# Fitting an antibody to the strands and loops of a TonB-dependent receptor

A surface of β-strands and short loops presents several kinds of chemistry at once. Hydrophobic side chains lie beside long basic ones and exposed backbone, so a binder must cover the nonpolar groups without leaving the polar ones short of partners. Here the surface belongs to a TonB-dependent receptor from Aquimarina, possibly a single domain of it, and the binder is an antibody Fv. All structures and binding effects are model predictions, and experiments might show otherwise.

Target sequence: MGATIRGKIVDQKSKQPVKEAAITLTITGMTRLVDIAQVTDDFGSFLWNDLEPGAYDILIMAGGYTNRKISILLNTNEEQEIFIELF

Starting Fv: VH: EVQLVQSGAEVKKPGASVKVSCKASGYTFTRYVMHWVRQAPGQGLEWIGGIVPALNQPYYRRKFQGRVTMTADTSTSTVYMELSSLRSEDTAVYYCARGPDLNVGELIYFEYWGQGTLVTVSS VL: DVQVTQSPSSLSASVGDRVTITCRSSQSSGFLGFGGPASWYLHKPGKAPQLLIYDTSNRASGVPDRFSGSGSGTDFTLTISSLQPEDFATYYCLQDWGDILTFGQGTKVEIK

In silico complex, binder last:
Amino acid sequence: MGATIRGKIVDQKSKQPVKEAAITLTITGMTRLVDIAQVTDDFGSFLWNDLEPGAYDILIMAGGYTNRKISILLNTNEEQEIFIELF
Amino acid sequence: EVQLVQSGAEVKKPGASVKVSCKASGYTFTRYVMHWVRQAPGQGLEWIGGIVPALNQPYYRRKFQGRVTMTADTSTSTVYMELSSLRSEDTAVYYCARGPDLNVGELIYFEYWGQGTLVTVSS
Amino acid sequence: DVQVTQSPSSLSASVGDRVTITCRSSQSSGFLGFGGPASWYLHKPGKAPQLLIYDTSNRASGVPDRFSGSGSGTDFTLTISSLQPEDFATYYCLQDWGDILTFGQGTKVEIK
């Protein structure tokens, strides 16, 4: 059983979900995707599971918003929830 | 108060190696990636690479791959950068710089810098 | 690798002038088309660089409001609305391309 990242993306001002934001996951410092890129759902949510422990970069791109990058450190079998505001 | 204190100036001959230290204080060392940036005389700033201290896991700009080694010692809150096979064009001031807090969702920028370490490579 | 070019490379200006510096990346996008927002730094000889603007437009703590940043995609701008004596320095942009960080070559702002 691997580590898990789950997240939610909202507009900073309205607090409404940001739907269809493109999100990608790479190992920090590498140029290869860990898994297939995702698009946030109607609730602004995304999920990766079965991840190896390590440092990861999450790249977030959504039309009309400033791009963001989050670096996250996962321990063995850790589940992390992240909350992201775009503006 | 966040502080990054680097080791002193070095003079080296071509072909040698240099190891520069950066001791951090005033913050949770393992929550931030530490980066290294240099400036050669008359040149602009150049990013060398960074290290995730909690994992002691570095990543480097391709240009430096094979010549640079970064390590972290979490017990002393210190990052080291070693550059081997030195050439005259490696003469530069070397800075450590702290990236933003992990999980804050910021792109990388450098608010806190070490004082710089002059490395001179001369025959 | 992505190249980042600042324009102009140098300029001469008087106290009170409006100064505009641009930062443009090469035609190559970063990793997966990720466009890097800019941060901007002031650098004076013998000192560490000083952060002015992060995330394209946010002023760092203690930075006067005469400094502003804007832009998107591959093109970013630093504006100094009314140049002051302490603003004569070299300015650098930094762009984050997802996998690498690239500084512009610098813009030296000199007193006329």

Numbering is sequential along each chain. Each variant is made from and compared with the current lead, initially the starting Fv.

## Light-chain F31Y

Light-chain F31, in CDR-L1, rests against target T26, T31 and L59. Adding a hydroxyl to its ring reduces predicted binding. The variant has no reliably modelled pose, but a polar ring tip may be costly to bury here.

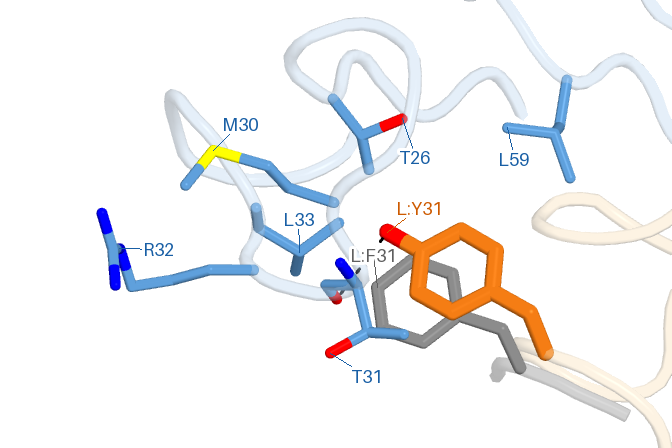
Light-chain F31Y near target T26, T31 and L59, with the old side chain gray, the new one orange and target residues blue. These views use one predicted model apiece and draw its polar contacts as dashes; the discussion ignores those that don't recur across predictions.

## Heavy-chain L102S

In CDR-H3, heavy-chain L102 lies against S71 on a target strand. With serine in its place, predicted binding is reduced. The new contacts are uncertain, though serine is probably too short and polar to cover the same surface.

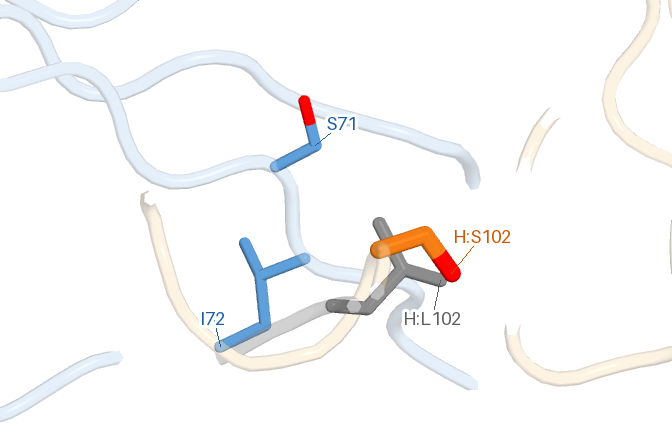
Heavy-chain L102S, superimposed on the earlier pose, beside target S71 and I72.

## Heavy-chain V104L+E106Q

Both edits fall in CDR-H3, where heavy-chain V104 has no lasting target contact and heavy-chain E106 grazes target K69. The pair reduces predicted binding and leaves the pose unresolved. Losing a negative charge near lysine could be responsible, but so could the bulkier leucine.

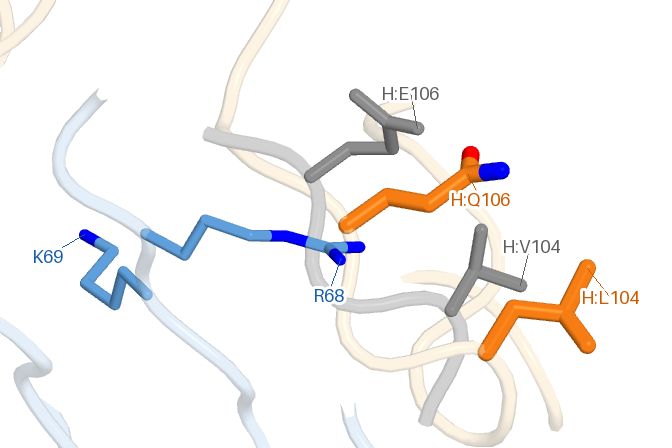
Heavy-chain V104L+E106Q, overlaid on the earlier pose, with target R68 and K69.

## Heavy-chain L107S

Heavy-chain L107, also in CDR-H3, presses against target R68 and K69. Serine improves predicted binding, and this variant becomes the current lead.

The serine only brushes those residues. Elsewhere, heavy-chain N103 gains contact with target I72 and a hydrogen bond to the backbone of target L73, while light-chain D99 loses contact with target T31. A small polar residue may suit the charged surroundings and let the loop settle along the strand.

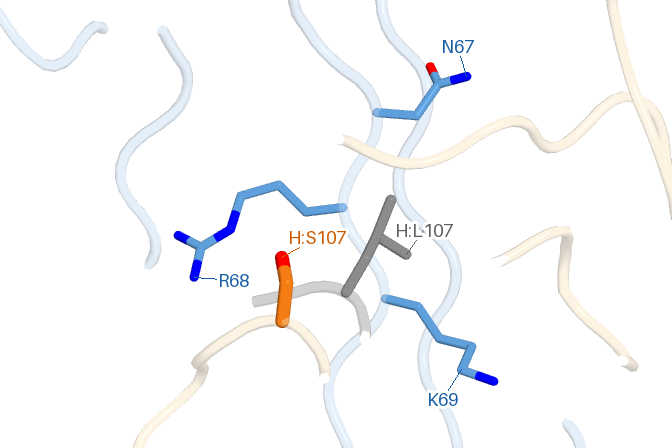
Heavy-chain L107S beside target N67, R68 and K69.

## Heavy-chain G105P

The backbone of heavy-chain G105 hydrogen-bonds to target R68. Predicted binding improves when proline replaces this CDR-H3 glycine, and the edit is carried forward. The hydrogen bond survives, and the ring now meets target I70. Proline also restricts backbone rotation, which may lower the cost of ordering the loop.

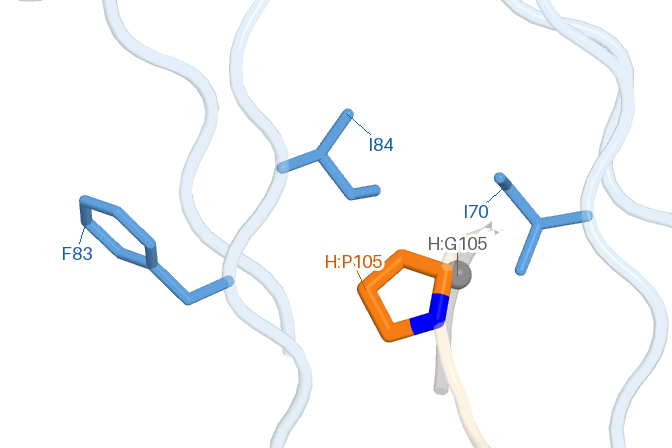
Heavy-chain G105P with target I70, F83 and I84.

## Light-chain F31Y again

In the current lead, light-chain F31 still touches target T26, T31 and L59. This time tyrosine sharply reduces predicted binding.

It keeps both threonine contacts and hydrogen-bonds to the backbone of target T31, but no longer packs with target L59. Heavy-chain N103 also loses its packing against target Q80. The added hydrogen bond apparently cannot repay the lost packing and the cost of stripping water from a hydroxyl.

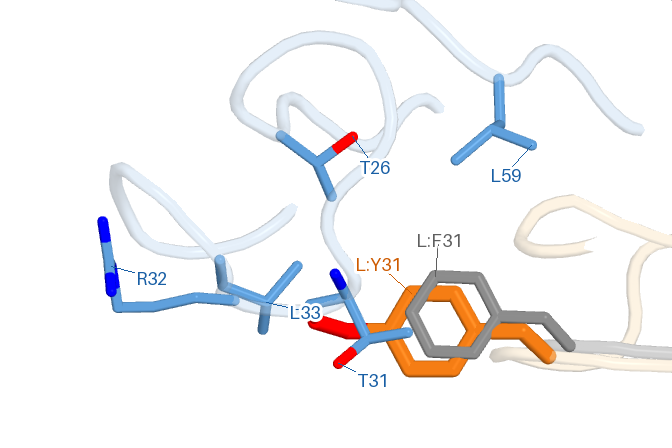
Light-chain F31Y among target T26, T31, L33 and L59.

## Heavy-chain N103L

Heavy-chain N103 pairs its CDR-H3 backbone with that of target S71. It also contacts target I72, L73 and Q80, hydrogen-bonding to Q80 and the L73 backbone. Leucine brings a large reduction in predicted binding, and no dependable pose emerges. Since leucine is close to asparagine in size, the likely problem is the loss of the hydrogen-bonding amide.

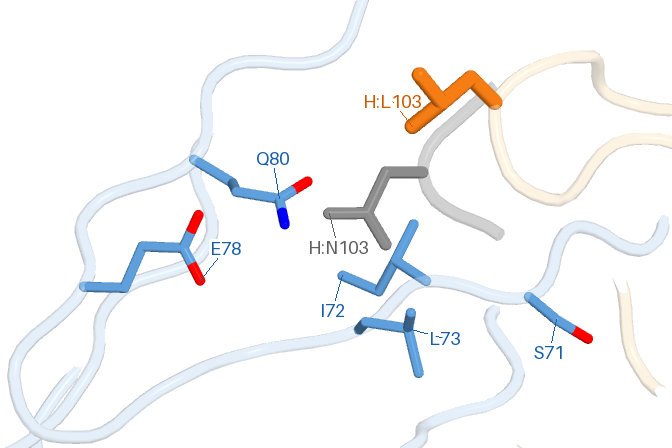
Heavy-chain N103L with target S71, I72, L73 and Q80.

## Light-chain G33A

Light-chain G33, in CDR-L1, makes only glancing contact with target M61 and N67. Predicted binding is greatly reduced with alanine, and the complex cannot be placed with confidence. Such faint contacts do not explain the result. The loop may need a backbone conformation that glycine adopts most easily.

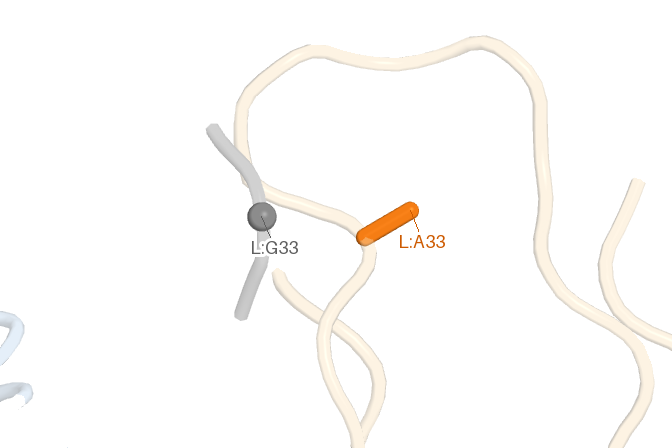
Light-chain G33A superimposed on the earlier pose, with no target residue near enough to draw.

## Light-chain F34A

The ring of light-chain F34 reaches from CDR-L1 to target L59, M61, N67, R68 and K69. Trimming it to alanine strongly reduces predicted binding and leaves no trustworthy pose. A methyl group presumably cannot fill the space between the target's hydrophobic residues and the aliphatic stems of its basic ones.

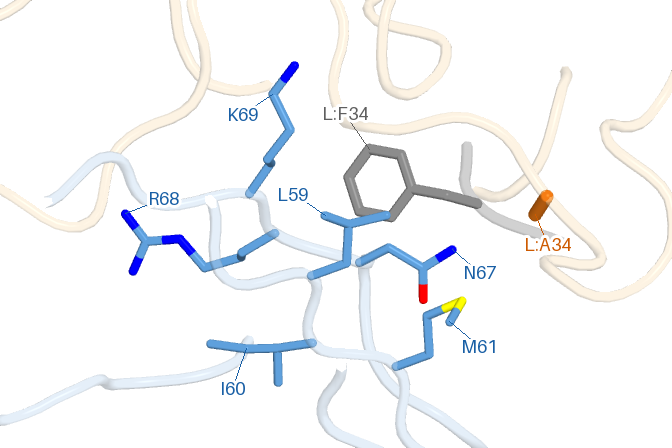
Light-chain F34A, overlaid on the earlier pose, with target L59, M61, N67, R68 and K69.

## Heavy-chain V33I+L102M

Heavy-chain V33, in CDR-H1, has no persistent target contact, while heavy-chain L102 now rests on target S71 and L73. Together the edits improve predicted binding, and both enter the current lead.

Methionine keeps the leucine's partners, isoleucine lightly touches target T28 and S71, and heavy-chain N103 loses its packing against target Q80. The new side chains may fit more closely around target S71, but neither can be credited alone.

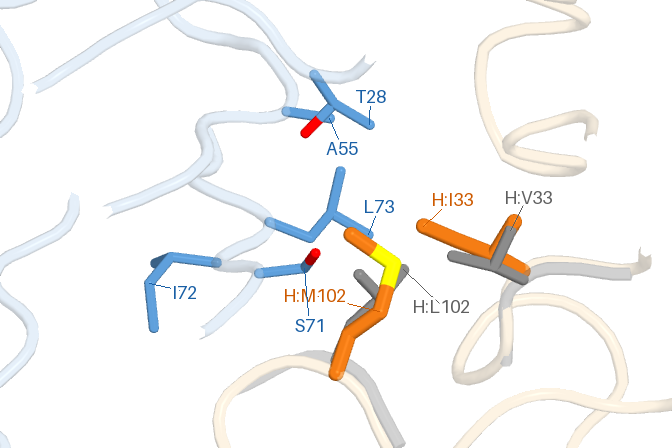
Heavy-chain V33I+L102M with target T28, A55, S71 and L73.

## Heavy-chain Y59R

Heavy-chain Y59, in CDR-H2, covers T28 and G29 in a target loop. With arginine, predicted binding is much reduced.

Arginine retains target G29 and forms a salt bridge with target D57, but gives up target T28 and brings its positive charge close to target K69. Repulsion and the loss of a flat ring probably outweigh the ion pair.

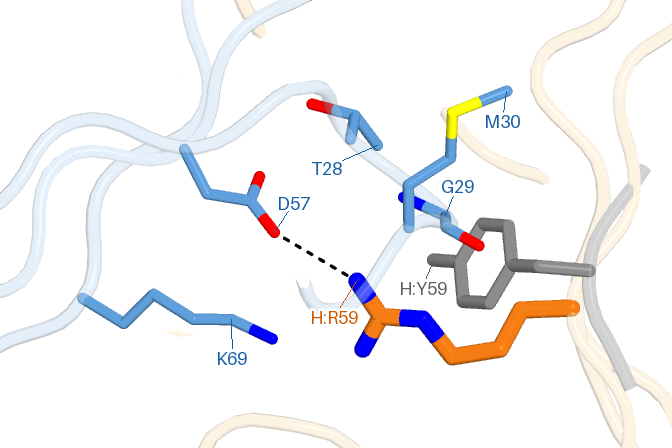
Heavy-chain Y59R near target T28, G29, D57 and K69.

## Light-chain F31M+G33I

These CDR-L1 edits replace light-chain F31, which contacts target T26, T31 and L59, and light-chain G33, which skims target M61 and N67. The result is a steep reduction in predicted binding.

Neither new residue holds a target contact. Light-chain L32 leaves target T24 and light-chain G35 loses its backbone hydrogen bond to target N67, while light-chain P37 and T56 pick up target F87. The pattern suggests a displaced loop, to which either edit could contribute.

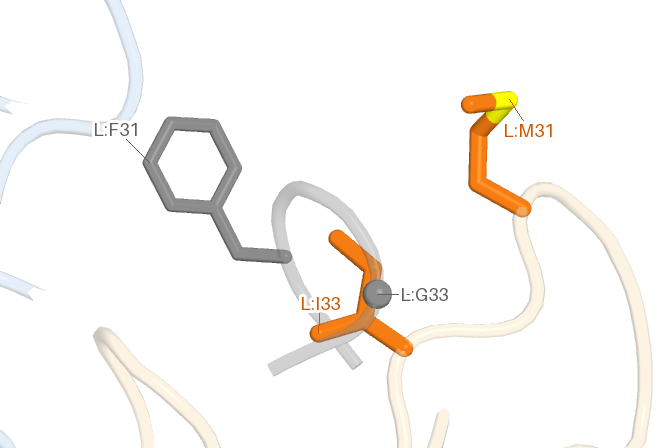
Light-chain F31M+G33I, with the old binder overlaid on the new pose and no target residue near enough to draw.

## Heavy-chain N103Q+V104N

In the current lead's CDR-H3, heavy-chain N103 only grazes target L73 and Q80, and heavy-chain V104 has no steady partner. Predicted binding is essentially unchanged by the two edits, so they are not kept.

Glutamine brushes target Q80, the new asparagine stays unengaged, and heavy-chain M102 gains contact with target I72. Retaining an amide may explain why glutamine is tolerated where leucine is not, although the background and second edit blur the comparison.

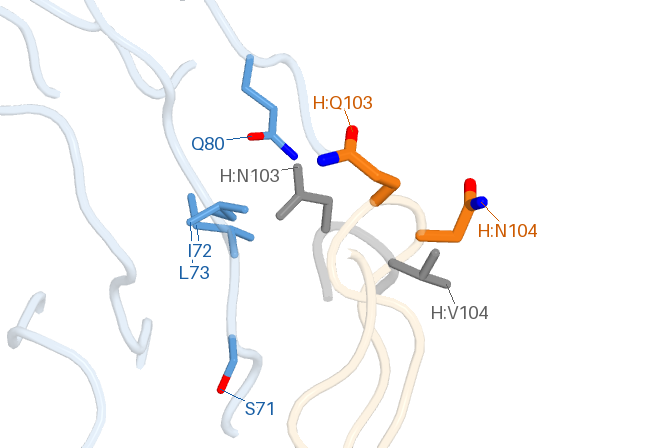
Heavy-chain N103Q+V104N with target S71, I72, L73 and Q80.

## Light-chain P37Y

Light-chain P37, in CDR-L1, sits against T66 in a target loop. Tyrosine reduces predicted binding severely, and its contacts cannot be assigned reliably. The large ring may crowd the site, or the loop may depend on proline's rigidity.

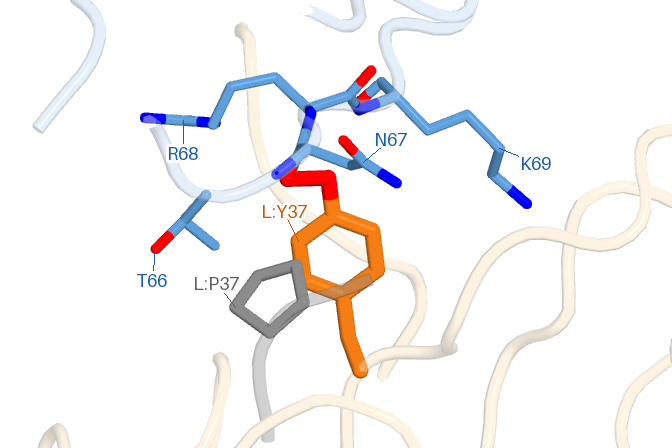
Light-chain P37Y beside target T66, N67, R68 and K69.

## Heavy-chain D101E

Heavy-chain D101, in CDR-H3, makes no sustained contact with the target. Lengthening it to glutamate improves predicted binding, and the edit is kept.

Glutamate has no steady target partner either. Heavy-chain N103 regains packing and a hydrogen bond with target Q80, heavy-chain P105 shifts from target I70 to I84, and heavy-chain Q57 loses a hydrogen bond to the backbone of target T28. The benefit appears indirect, perhaps arising from a change in loop shape.

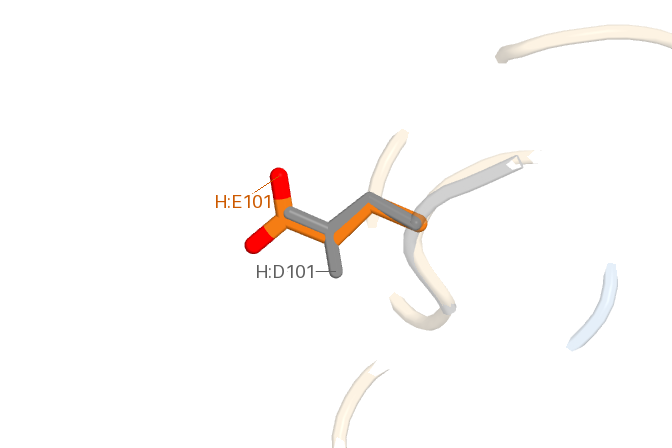
Heavy-chain D101E, with no target residue close enough to show.

## Heavy-chain V33I+D101E+L102M+G105P+L107S

The best design overall carries these edits and the original light chain. Its predicted binding is greatly improved over the start, and its interface is modelled with confidence.

Final Fv: VH: EVQLVQSGAEVKKPGASVKVSCKASGYTFTRYIMHWVRQAPGQGLEWIGGIVPALNQPYYRRKFQGRVTMTADTSTSTVYMELSSLRSEDTAVYYCARGPEMNVPESIYFEYWGQGTLVTVSS VL: DVQVTQSPSSLSASVGDRVTITCRSSQSSGFLGFGGPASWYLHKPGKAPQLLIYDTSNRASGVPDRFSGSGSGTDFTLTISSLQPEDFATYYCLQDWGDILTFGQGTKVEIK

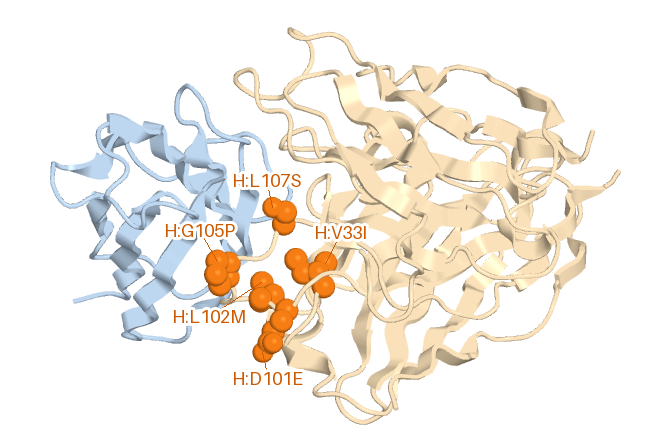
The whole final complex, with the target pale blue, the binder pale orange and side chains that differ from the start as orange spheres.

## What this target wants from a binder

In CDR-L1, the predictions favor phenylalanine at light-chain 31 and 34, flanking target L59, with glycine at light-chain 33 and proline at light-chain 37. In the final model, light-chain D55 and D96 form salt bridges with target R68 and K69, respectively.

Along the target strand from S71 to L73, they favor a sizeable hydrophobic residue at heavy-chain 102 and an amide at heavy-chain 103. Proline suits heavy-chain 105, and serine suits heavy-chain 107, where it ultimately hydrogen-bonds to target R68. Glutamate is preferred at heavy-chain 101, while heavy-chain I33 and M102 are supported only as a pair. In CDR-H2, heavy-chain V52, A54 and L55 together cover target A55 and L73, and heavy-chain Y59 lays its ring on target T28 and G29.

The predictions disfavor adding a hydroxyl to light-chain F31, trimming light-chain F34, enlarging light-chain G33 or P37, removing the amide at heavy-chain 103, or placing positive charge near target K69. At this site, a new hydrogen bond or salt bridge appears a poor trade for established aromatic packing.